The target is dephospho-CoA kinase from a Nitrososphaerales archaeon, an enzyme that catalyses the last step of coenzyme A synthesis. The site is a surface of helices, strand edges and loops that mixes hydrophobic side chains with charged ones.

Target sequence, possibly one domain of the protein: MKKLIKKLILVTGMPGSGKSVVREVAEELGMPVLIMGDVIREEVKKRGLKEEAKSYEFVMRDIRSKLGDQIVAKMIAKKLESIKTDIVFIDGVRSLEEVRYFKTMAKHVHILALLSPFQTRLRRLSSRNRSGDPKNEEELEERDKAELKLGLGDVIAKADYYLVNDDRPKDVFKEDAKKAIIGLVRINQIG

The starting design, a helical minibinder of 65 residues: QKRKLTEEEKKEFKEFFDLLKAIQRDPEVREKFRNDPELRKKMAKFFKKYYYYFFKYKSYYELLQ

Predicted starting complex, target first:
Amino acid sequence: MKKLIKKLILVTGMPGSGKSVVREVAEELGMPVLIMGDVIREEVKKRGLKEEAKSYEFVMRDIRSKLGDQIVAKMIAKKLESIKTDIVFIDGVRSLEEVRYFKTMAKHVHILALLSPFQTRLRRLSSRNRSGDPKNEEELEERDKAELKLGLGDVIAKADYYLVNDDRPKDVFKEDAKKAIIGLVRINQIG
Amino acid sequence: QKRKLTEEEKKEFKEFFDLLKAIQRDPEVREKFRNDPELRKKMAKFFKKYYYYFFKYKSYYELLQ
């Protein structure tokens, strides 16, 4: 990286935890969001695999086992080269190795973790039509295990902010997310 | 296979769950948490100990009953 980004806000959480609401808020506030899972979805398509949860989970692990724990972060880094704003959100960070790589690319790196109960996450994923998403309880359970094996739990444990997204209305959660994002944006601001 | 939490574990879970809610809702608590390395270490240990219960249960409140 030739030029450090001023700030990266890394968003983590189990599938269906509400990261899309955080993305919506960040975009409304004028900050671009890069989604790490899209790299995996693109690779599933490139390999000609069926666009389903099992393919996503396989590629998610396979690319890292073959090309290293930082490969997805490096692919996201290429996308950062075309972004001119001072603050960028990166959605879907899954390991401390990825966090470590992103810390070489920005003056400030902060981690926002979303926490949501299993059944709430299952309901959201079942109503959302994204390729590679778990469709039922068994698939979500397997996805959660795969995410934890990659290190997602360790990233959550190191977060600077936590957002609990339980049974409260979406508008209430969205306002909470906005407050957290504004706070993260203001950290280390001078003037 | 979930095991039932001991009474000591329920108390610890409640303490850290209340802290999570306070971080979400109170800017002074958020700032103190971010700047307190010992509290951050405790939170990290809490998540490592209770990962299964955080992600598996229907409601975090059920763990405290």
């Amino acid at each position: 990286m030739k030029k450090l980004i001023k700030k990266l806000i890394l968003v983590t959480g189990m599938p269906g935890s509400g990261k899309s609401v955080v993305r919506e808020v960040a975009e409304e506030l004028g900050m671009p969001v890069l989604i790490m899972g899209d790299v995996i979805r693109e690779e599933v398509k490139k390999r000609g695999l069926k666009e389903e949860a099992k393919s996503y989970e396989f590629v998610m692990r396979d690319i890292r086992s073959k090309l290293g724990d930082q490969i997805v972060a490096k692919m996201i880094a290429k996308k950062l080269e075309s972004i001119k704003t001072d603050i960028v959100f990166i959605d879907g960070v899954r390991s401390l190795e990825e966090v470590r790589y992103f810390k070489t690319m920005a003056k400030h790196v902060h981690i926002l973790a979303l926490l949501s109960p299993f059944q709430t996450r299952l309901r959201r994923l079942s109503s959302r039509n994204r390729s590679g998403d778990p469709k039922n309880e068994e698939e979500l359970e397997e996805r959660d295990k795969a995410e934890l094996k990659l290190g997602l739990g360790d990233v959550i444990a190191k977060a600077d902010y936590y957002l609990v997204n339980d049974d409260r209305p979406k508008d209430v959660f969205k306002e909470d997310a906005k407050k957290a994002i504004i706070g993260l944006v203001r950290i280390n601001q001078i003037g | 296979q979930k095991r039932k939490l001991t009474e000591e574990e329920k108390k610890e879970f409640k303490e850290f769950f209340d802290l999570l809610k306070a971080i979400q809702r109170d800017p002074e608590v958020r700032e103190k948490f971010r700047n307190d390395p010992e509290l951050r270490k405790k939170m990290a240990k809490f998540f490592k100990k209770y990962y299964y219960y955080f992600f598996k249960y229907k409601s975090y409140y059920e763990l405290l009953q």

Every structure and effect here is a prediction, and none rests on a binding measurement. Each mutant is compared with the parent, the best design up to that point, and all replacements are in the binder.

## Mutant 1: position 47

With tyrosine in place of Phe47, predicted affinity decreases. In the parent, this ring on helix 3 lies against the target's Leu115, Ile156, Ala157 and Tyr162. The mutant cannot be placed reliably, but the added hydroxyl plausibly suits such a nonpolar patch poorly.

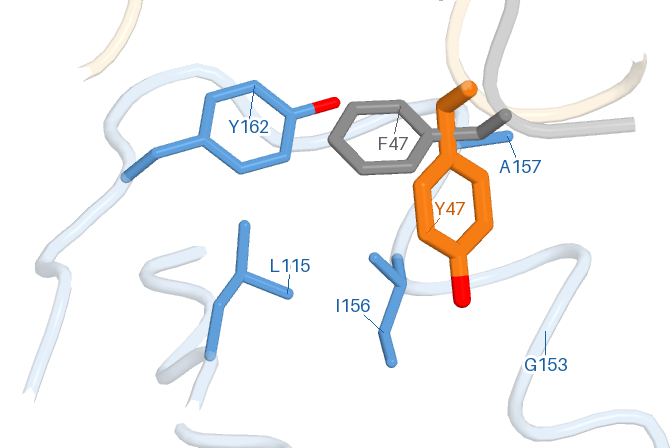
Tyrosine in place of Phe47 near the target's Leu115, Ile156, Ala157 and Tyr162, with the old side chain gray, the new one orange and target residues blue. Here and below, any dashes link polar atoms that lie close in one sampled model; the discussion ignores those that don't recur across predictions.

## Mutant 2: position 47 again

Glutamate in place of Phe47 gives a large predicted loss. Again the binding geometry is uncertain. Burying a carboxylate in that hydrophobic patch would mean stripping away its water, a likely source of the penalty.

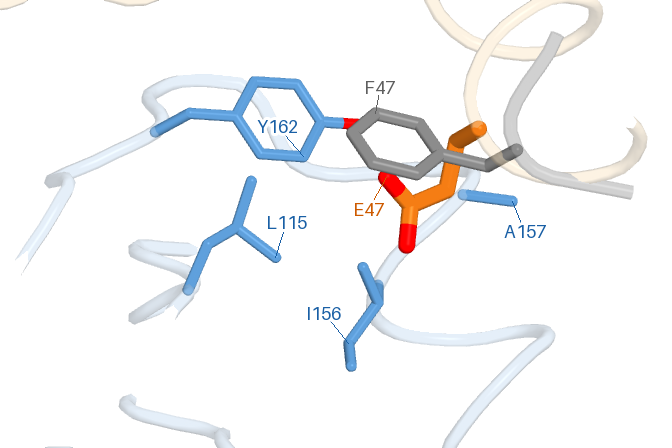
Glutamate in place of Phe47, with the target's Leu115, Ile156, Ala157 and Tyr162.

## Mutant 3: positions 30, 44 and 59

Isoleucine in place of Arg30, phenylalanine in place of Ala44 and tyrosine in place of Ser59 are together predicted to be damaging. The original residues meet the target's Tyr161, Ala157 and, faintly, Pro117, respectively. No trustworthy model of the complex emerges, so the cause stays open.

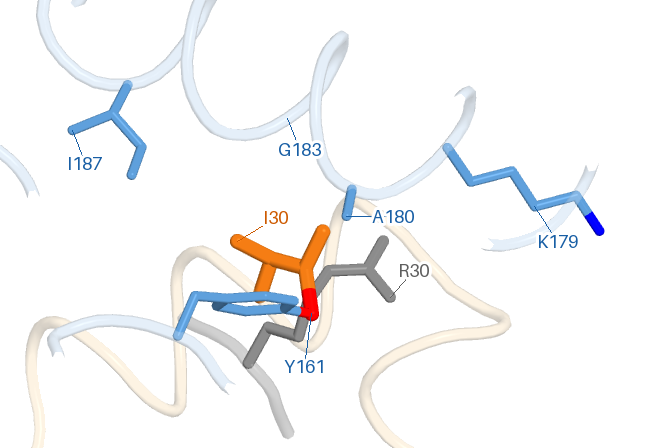
Isoleucine in place of Arg30, with the target's Tyr161, Gly183 and Ile187.

## Mutant 4: positions 20 and 58

Phenylalanine in place of Leu20, with arginine in place of Lys58, brings a predicted loss. Leu20 on helix 1 sits against the target's Leu115 and Tyr162, and the loop residue Lys58 against its Gln119. A ring may crowd the first site, but the mutant's placement is too uncertain to tell.

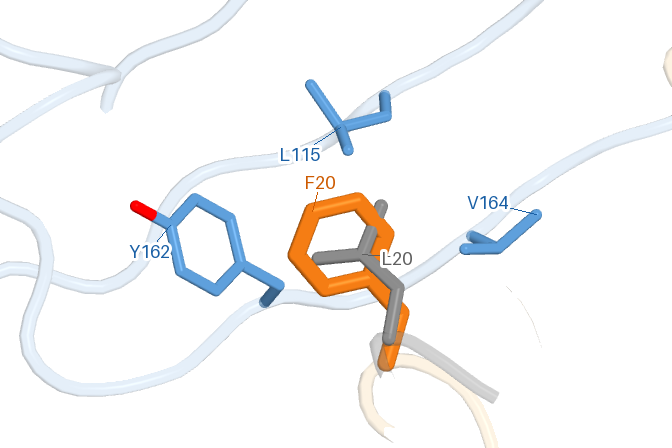
Phenylalanine in place of Leu20, with the target's Leu115, Tyr162 and Val164.

## Mutant 5: position 57

Alanine in place of Tyr57 is predicted to be advantageous. This loop residue makes a backbone-to-backbone hydrogen bond with the target's Phe118, which survives without the ring. Binder Phe55 gains contact with the target's Leu148, and binder Arg25 no longer sits near the like charge of target Arg168, so the binder may simply seat better. This becomes the parent.

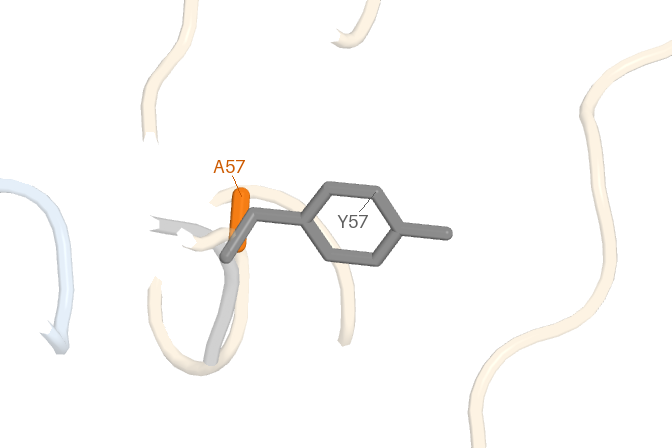
Alanine in place of Tyr57, with no target residue near enough to draw.

## Mutant 6: position 20

With isoleucine in place of Leu20, predicted affinity increases. Both isomers touch the target's Leu115 and Tyr162, while binder Tyr60 gains a hydrogen bond to the backbone of target Ser116. The different branching may subtly adjust the fit. Ile20 is carried forward.

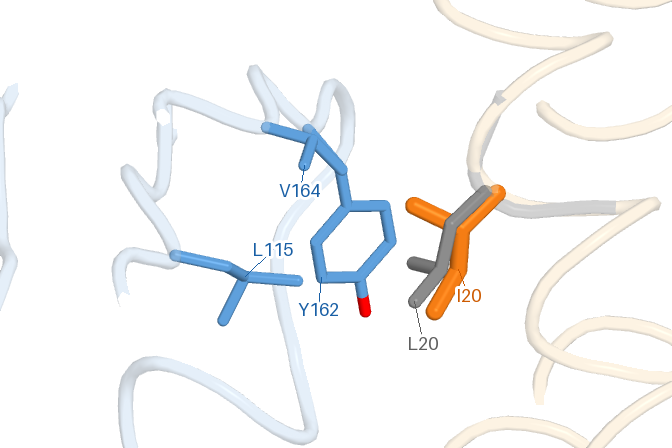
Isoleucine in place of Leu20, with the target's Leu115, Tyr162 and Val164.

## Mutant 7: positions 30, 55 and 61

Methionine in place of Arg30, histidine in place of Phe55 and arginine in place of Tyr61 are predicted to be tolerated. Met30 retains the target's Tyr161 and adds Ile187. His55 keeps the target's Met14 and Leu148 and the backbone hydrogen bond to Arg121, but loses Asp144. Position 61 has no stable contact either way. Gains and losses may cancel, and the parent stays.

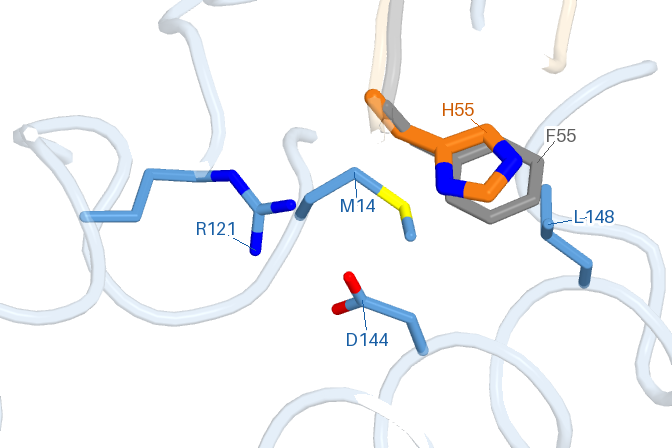
Histidine in place of Phe55, with the target's Met14, Arg121, Asp144 and Leu148.

## Mutant 8: positions 41, 54 and 56

Glutamate in place of Lys41, leucine in place of Phe54 and phenylalanine in place of Lys56 yield a predicted gain. At the end of helix 3, Lys56 only grazes the target's Phe118 and Glu141, whereas Phe56 rests against Phe118, Asp144 and Leu148. Leu54 gives up the target's Leu115 and brushes Ser116, and Glu41 just reaches its Lys158. The new aromatic packing is an attractive explanation, though untested alone. All three enter the parent.

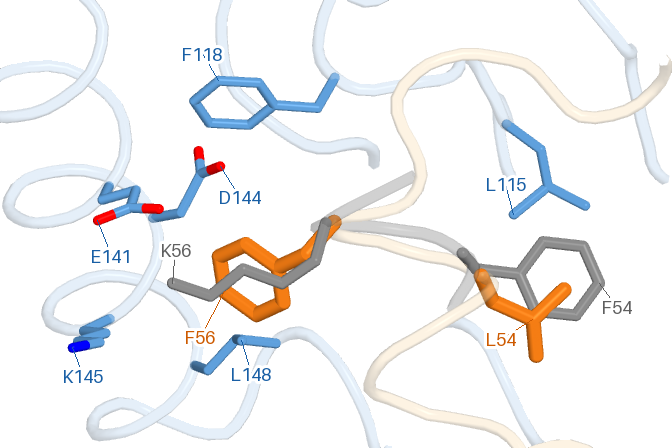
Phenylalanine in place of Lys56 and leucine in place of Phe54, with the target's Leu115, Phe118, Asp144 and Leu148.

## Mutant 9: position 30

Lysine in place of Arg30 is predicted to be damaging. In this parent, the helix 2 arginine both lies against the target's Tyr161 and hydrogen bonds to it. Lysine keeps the contact without the bond, and binder Phe47 loses target Leu115. Positive charge alone seems insufficient here.

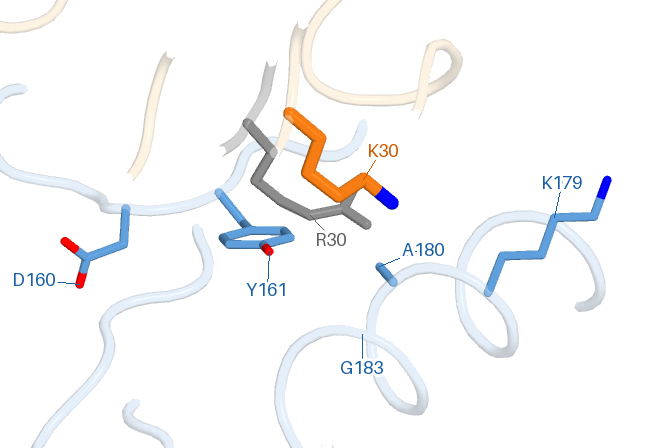
Lysine in place of Arg30, with the target's Asp160, Tyr161 and Gly183.

## Mutant 10: positions 30, 47 and 51

With glycine in place of both Arg30 and Phe47, and leucine in place of Tyr51, predicted affinity decreases sharply. Neither glycine holds onto the target, leaving its Tyr161 and the patch around Ile156 without those partners. Leu51 keeps target Leu148 and adds Gly153. Lost packing and glycine's tendency to loosen helices probably both contribute.

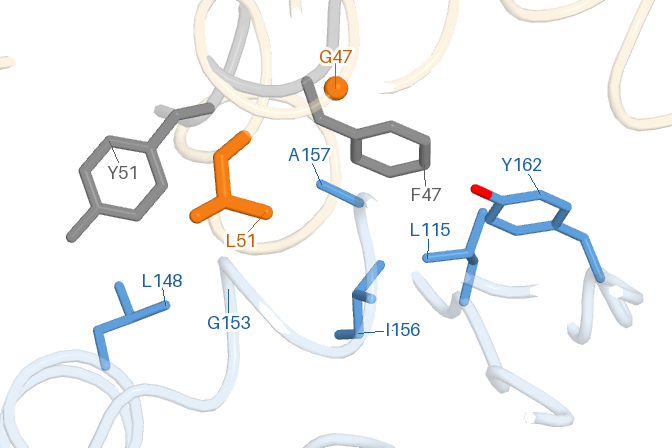
Glycine in place of Phe47 and leucine in place of Tyr51, with the target's Leu148, Gly153, Ile156 and Tyr162.

## Mutant 11: positions 31, 40 and 57

A predicted loss follows from asparagine in place of Glu31, histidine in place of Arg40 and histidine in place of Ala57. Arg40 on helix 3 forms a salt bridge with the target's Asp160 and a hydrogen bond to its Lys158 backbone. The shorter, mostly neutral histidine makes neither and only skims Ala159. Position 31 stays clear of the target and His57 keeps its backbone bond, so position 40 is the main suspect.

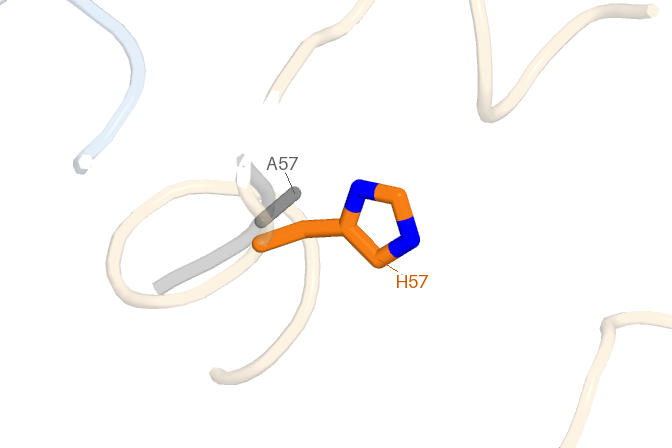
Histidine in place of Ala57, with no target residue near enough to draw.

## Mutant 12: positions 30 and 47

Alanine in place of Arg30, with lysine in place of Phe47, is predicted to be severely damaging. Ala30 loses the target's Tyr161, Lys47 retains only Tyr162, and the binder shifts on the surface. As with glutamate, a charge at 47 appears ill suited to the patch, although the truncation at 30 may share the blame.

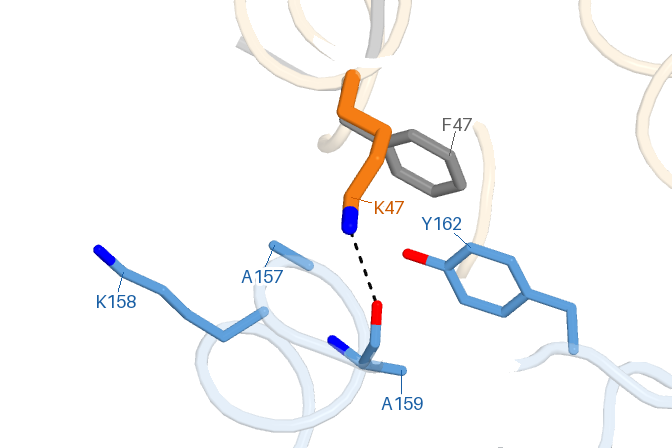
Lysine in place of Phe47, with the old binder overlaid on the new pose, near the target's Ala157, Lys158, Ala159 and Tyr162.

## Mutant 13: position 41

Aspartate in place of Glu41 is predicted to be tolerated. The shorter acid loses a marginal contact with the target's Lys158, which apparently contributes little. The parent keeps glutamate.

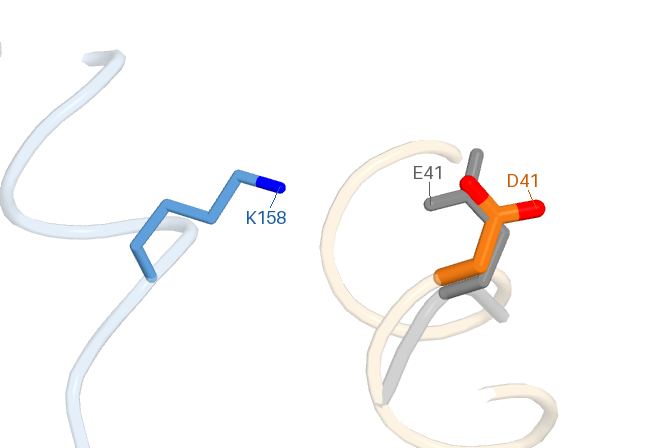
Aspartate in place of Glu41, with the target's Lys158.

## Mutant 14: positions 24 and 44

Asparagine in place of Gln24 and isoleucine in place of Ala44 leave predicted affinity about the same. Gln24 on helix 1 hydrogen bonds to the target's Asp176 and Val164 backbone, while the shorter amide finds the Tyr162 backbone instead. Ile44 trades a light touch on target Ala157 for packing against Lys158. The new contacts may offset the old, and neither replacement is kept.

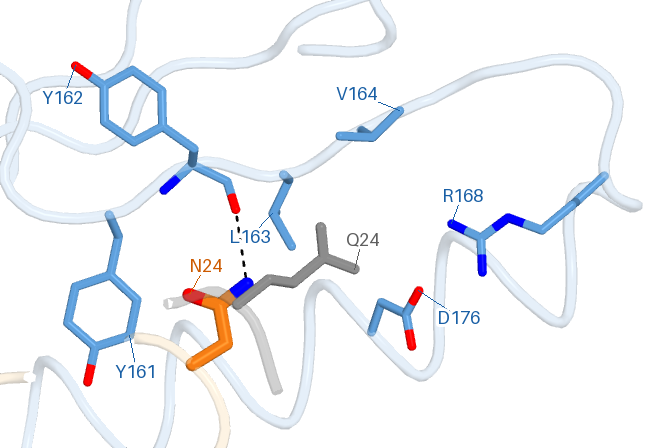
Asparagine in place of Gln24, with the target's Tyr162, Leu163, Val164 and Asp176.

## Mutant 15: positions 47 and 57

Tryptophan in place of Phe47 and proline in place of Ala57 produce a large predicted loss. Trp47 keeps the target's Leu115, Ile156 and Ala157 and hydrogen bonds to its Gly153 backbone, but loses Tyr162. Pro57 touches target Phe118 but no longer makes the backbone hydrogen bond, perhaps because proline has no amide hydrogen. Either the bulkier ring or the missing bond could be responsible.

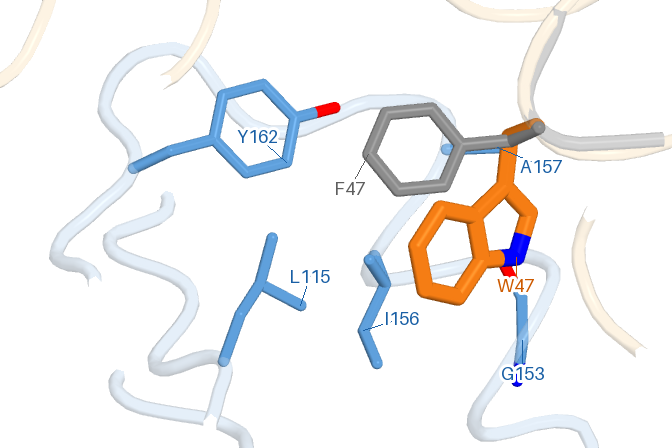
Tryptophan in place of Phe47, with the target's Leu115, Gly153, Ile156, Ala157 and Tyr162.

## Mutant 16: positions 15 and 47

With lysine in place of Glu15 and valine in place of Phe47, predicted affinity increases. Position 15 has no lasting target contact, and Val47 touches only the target's Ile156 and Ala157. Binder Phe16 now covers target Leu115, which Ile20 also releases, and binder Gln24 and Phe33 reach target Tyr161 and Asp160, respectively. A compact nonpolar residue may let the helices settle differently, though the charge reversal could also matter. Both replacements pass into the parent.

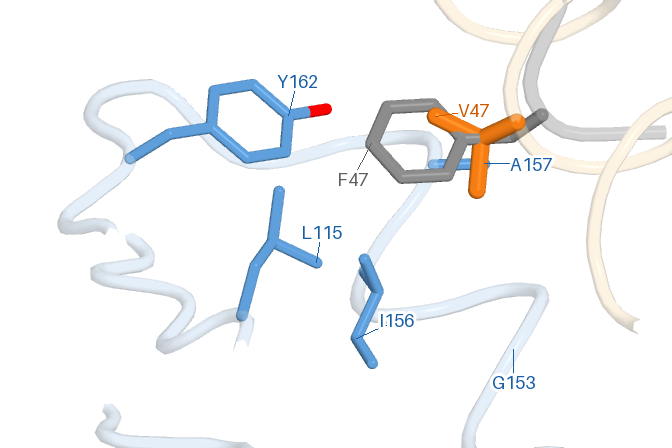
Valine in place of Phe47, with the target's Leu115, Ile156, Ala157 and Tyr162.

## Mutant 17: positions 18, 34 and 62

Asparagine in place of Asp18, glutamine in place of Arg34 and lysine in place of Glu62 are predicted to be damaging. Only position 34, on helix 2, steadily meets the target, where glutamine keeps Ile187 but loses Asp160. Binder Phe33 also leaves Asp160, and binder Arg40 loses a hydrogen bond to the target's Ala159 backbone. Removing a positive charge beside this aspartate is a plausible cause.

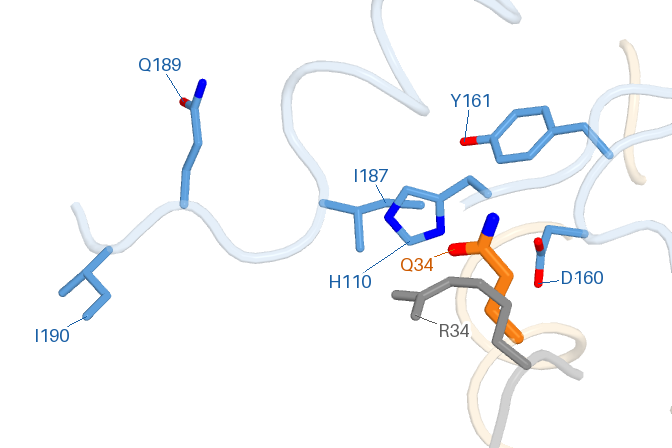
Glutamine in place of Arg34, with the target's Asp160, Tyr161 and Ile187.

## What the target wants

The best design is mutant 16, with a confidently modelled interface and a large predicted gain over the start. It carries Lys15, Ile20, Glu41, Val47, Leu54, Phe56 and Ala57.

Final sequence: QKRKLTEEEKKEFKKFFDLIKAIQRDPEVREKFRNDPELREKMAKFVKKYYYYLFFAKSYYELLQ

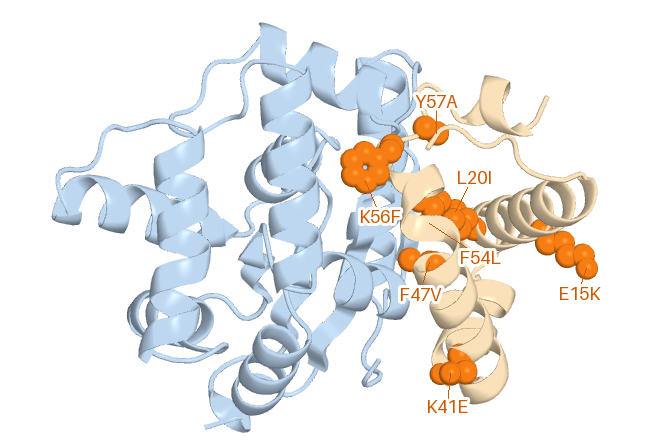
The final complex, with the target pale blue, the binder pale orange and the side chains that differ from the start as orange spheres.

The predictions favor nonpolar coverage of the target's Leu115, Ile156, Ala157 and Tyr162, supplied by binder Phe16, Ile20, Met43 and Val47. Isoleucine is preferred to leucine at 20. Valine or phenylalanine suits position 47, where tyrosine and glutamate each fare worse, as do combinations containing glycine, lysine or tryptophan.

Around the target's Asp160 and Tyr161, the models favor arginines at binder positions 30, 34 and 40. Lysine is a poorer substitute at 30, though methionine is tolerated in one combination. Binder Gln24 hydrogen bonds to target Asp176, and binder Lys48 and Tyr51 engage target Asp154.

Near the target's Met14, Phe118 and Leu148, the predictions favor rings at binder positions 55 and 56, followed by a small residue at 57 that keeps the backbone hydrogen bond to Phe118. They argue against removing that bond, stripping positive charge from around Asp160, or burying a charge in the central hydrophobic patch.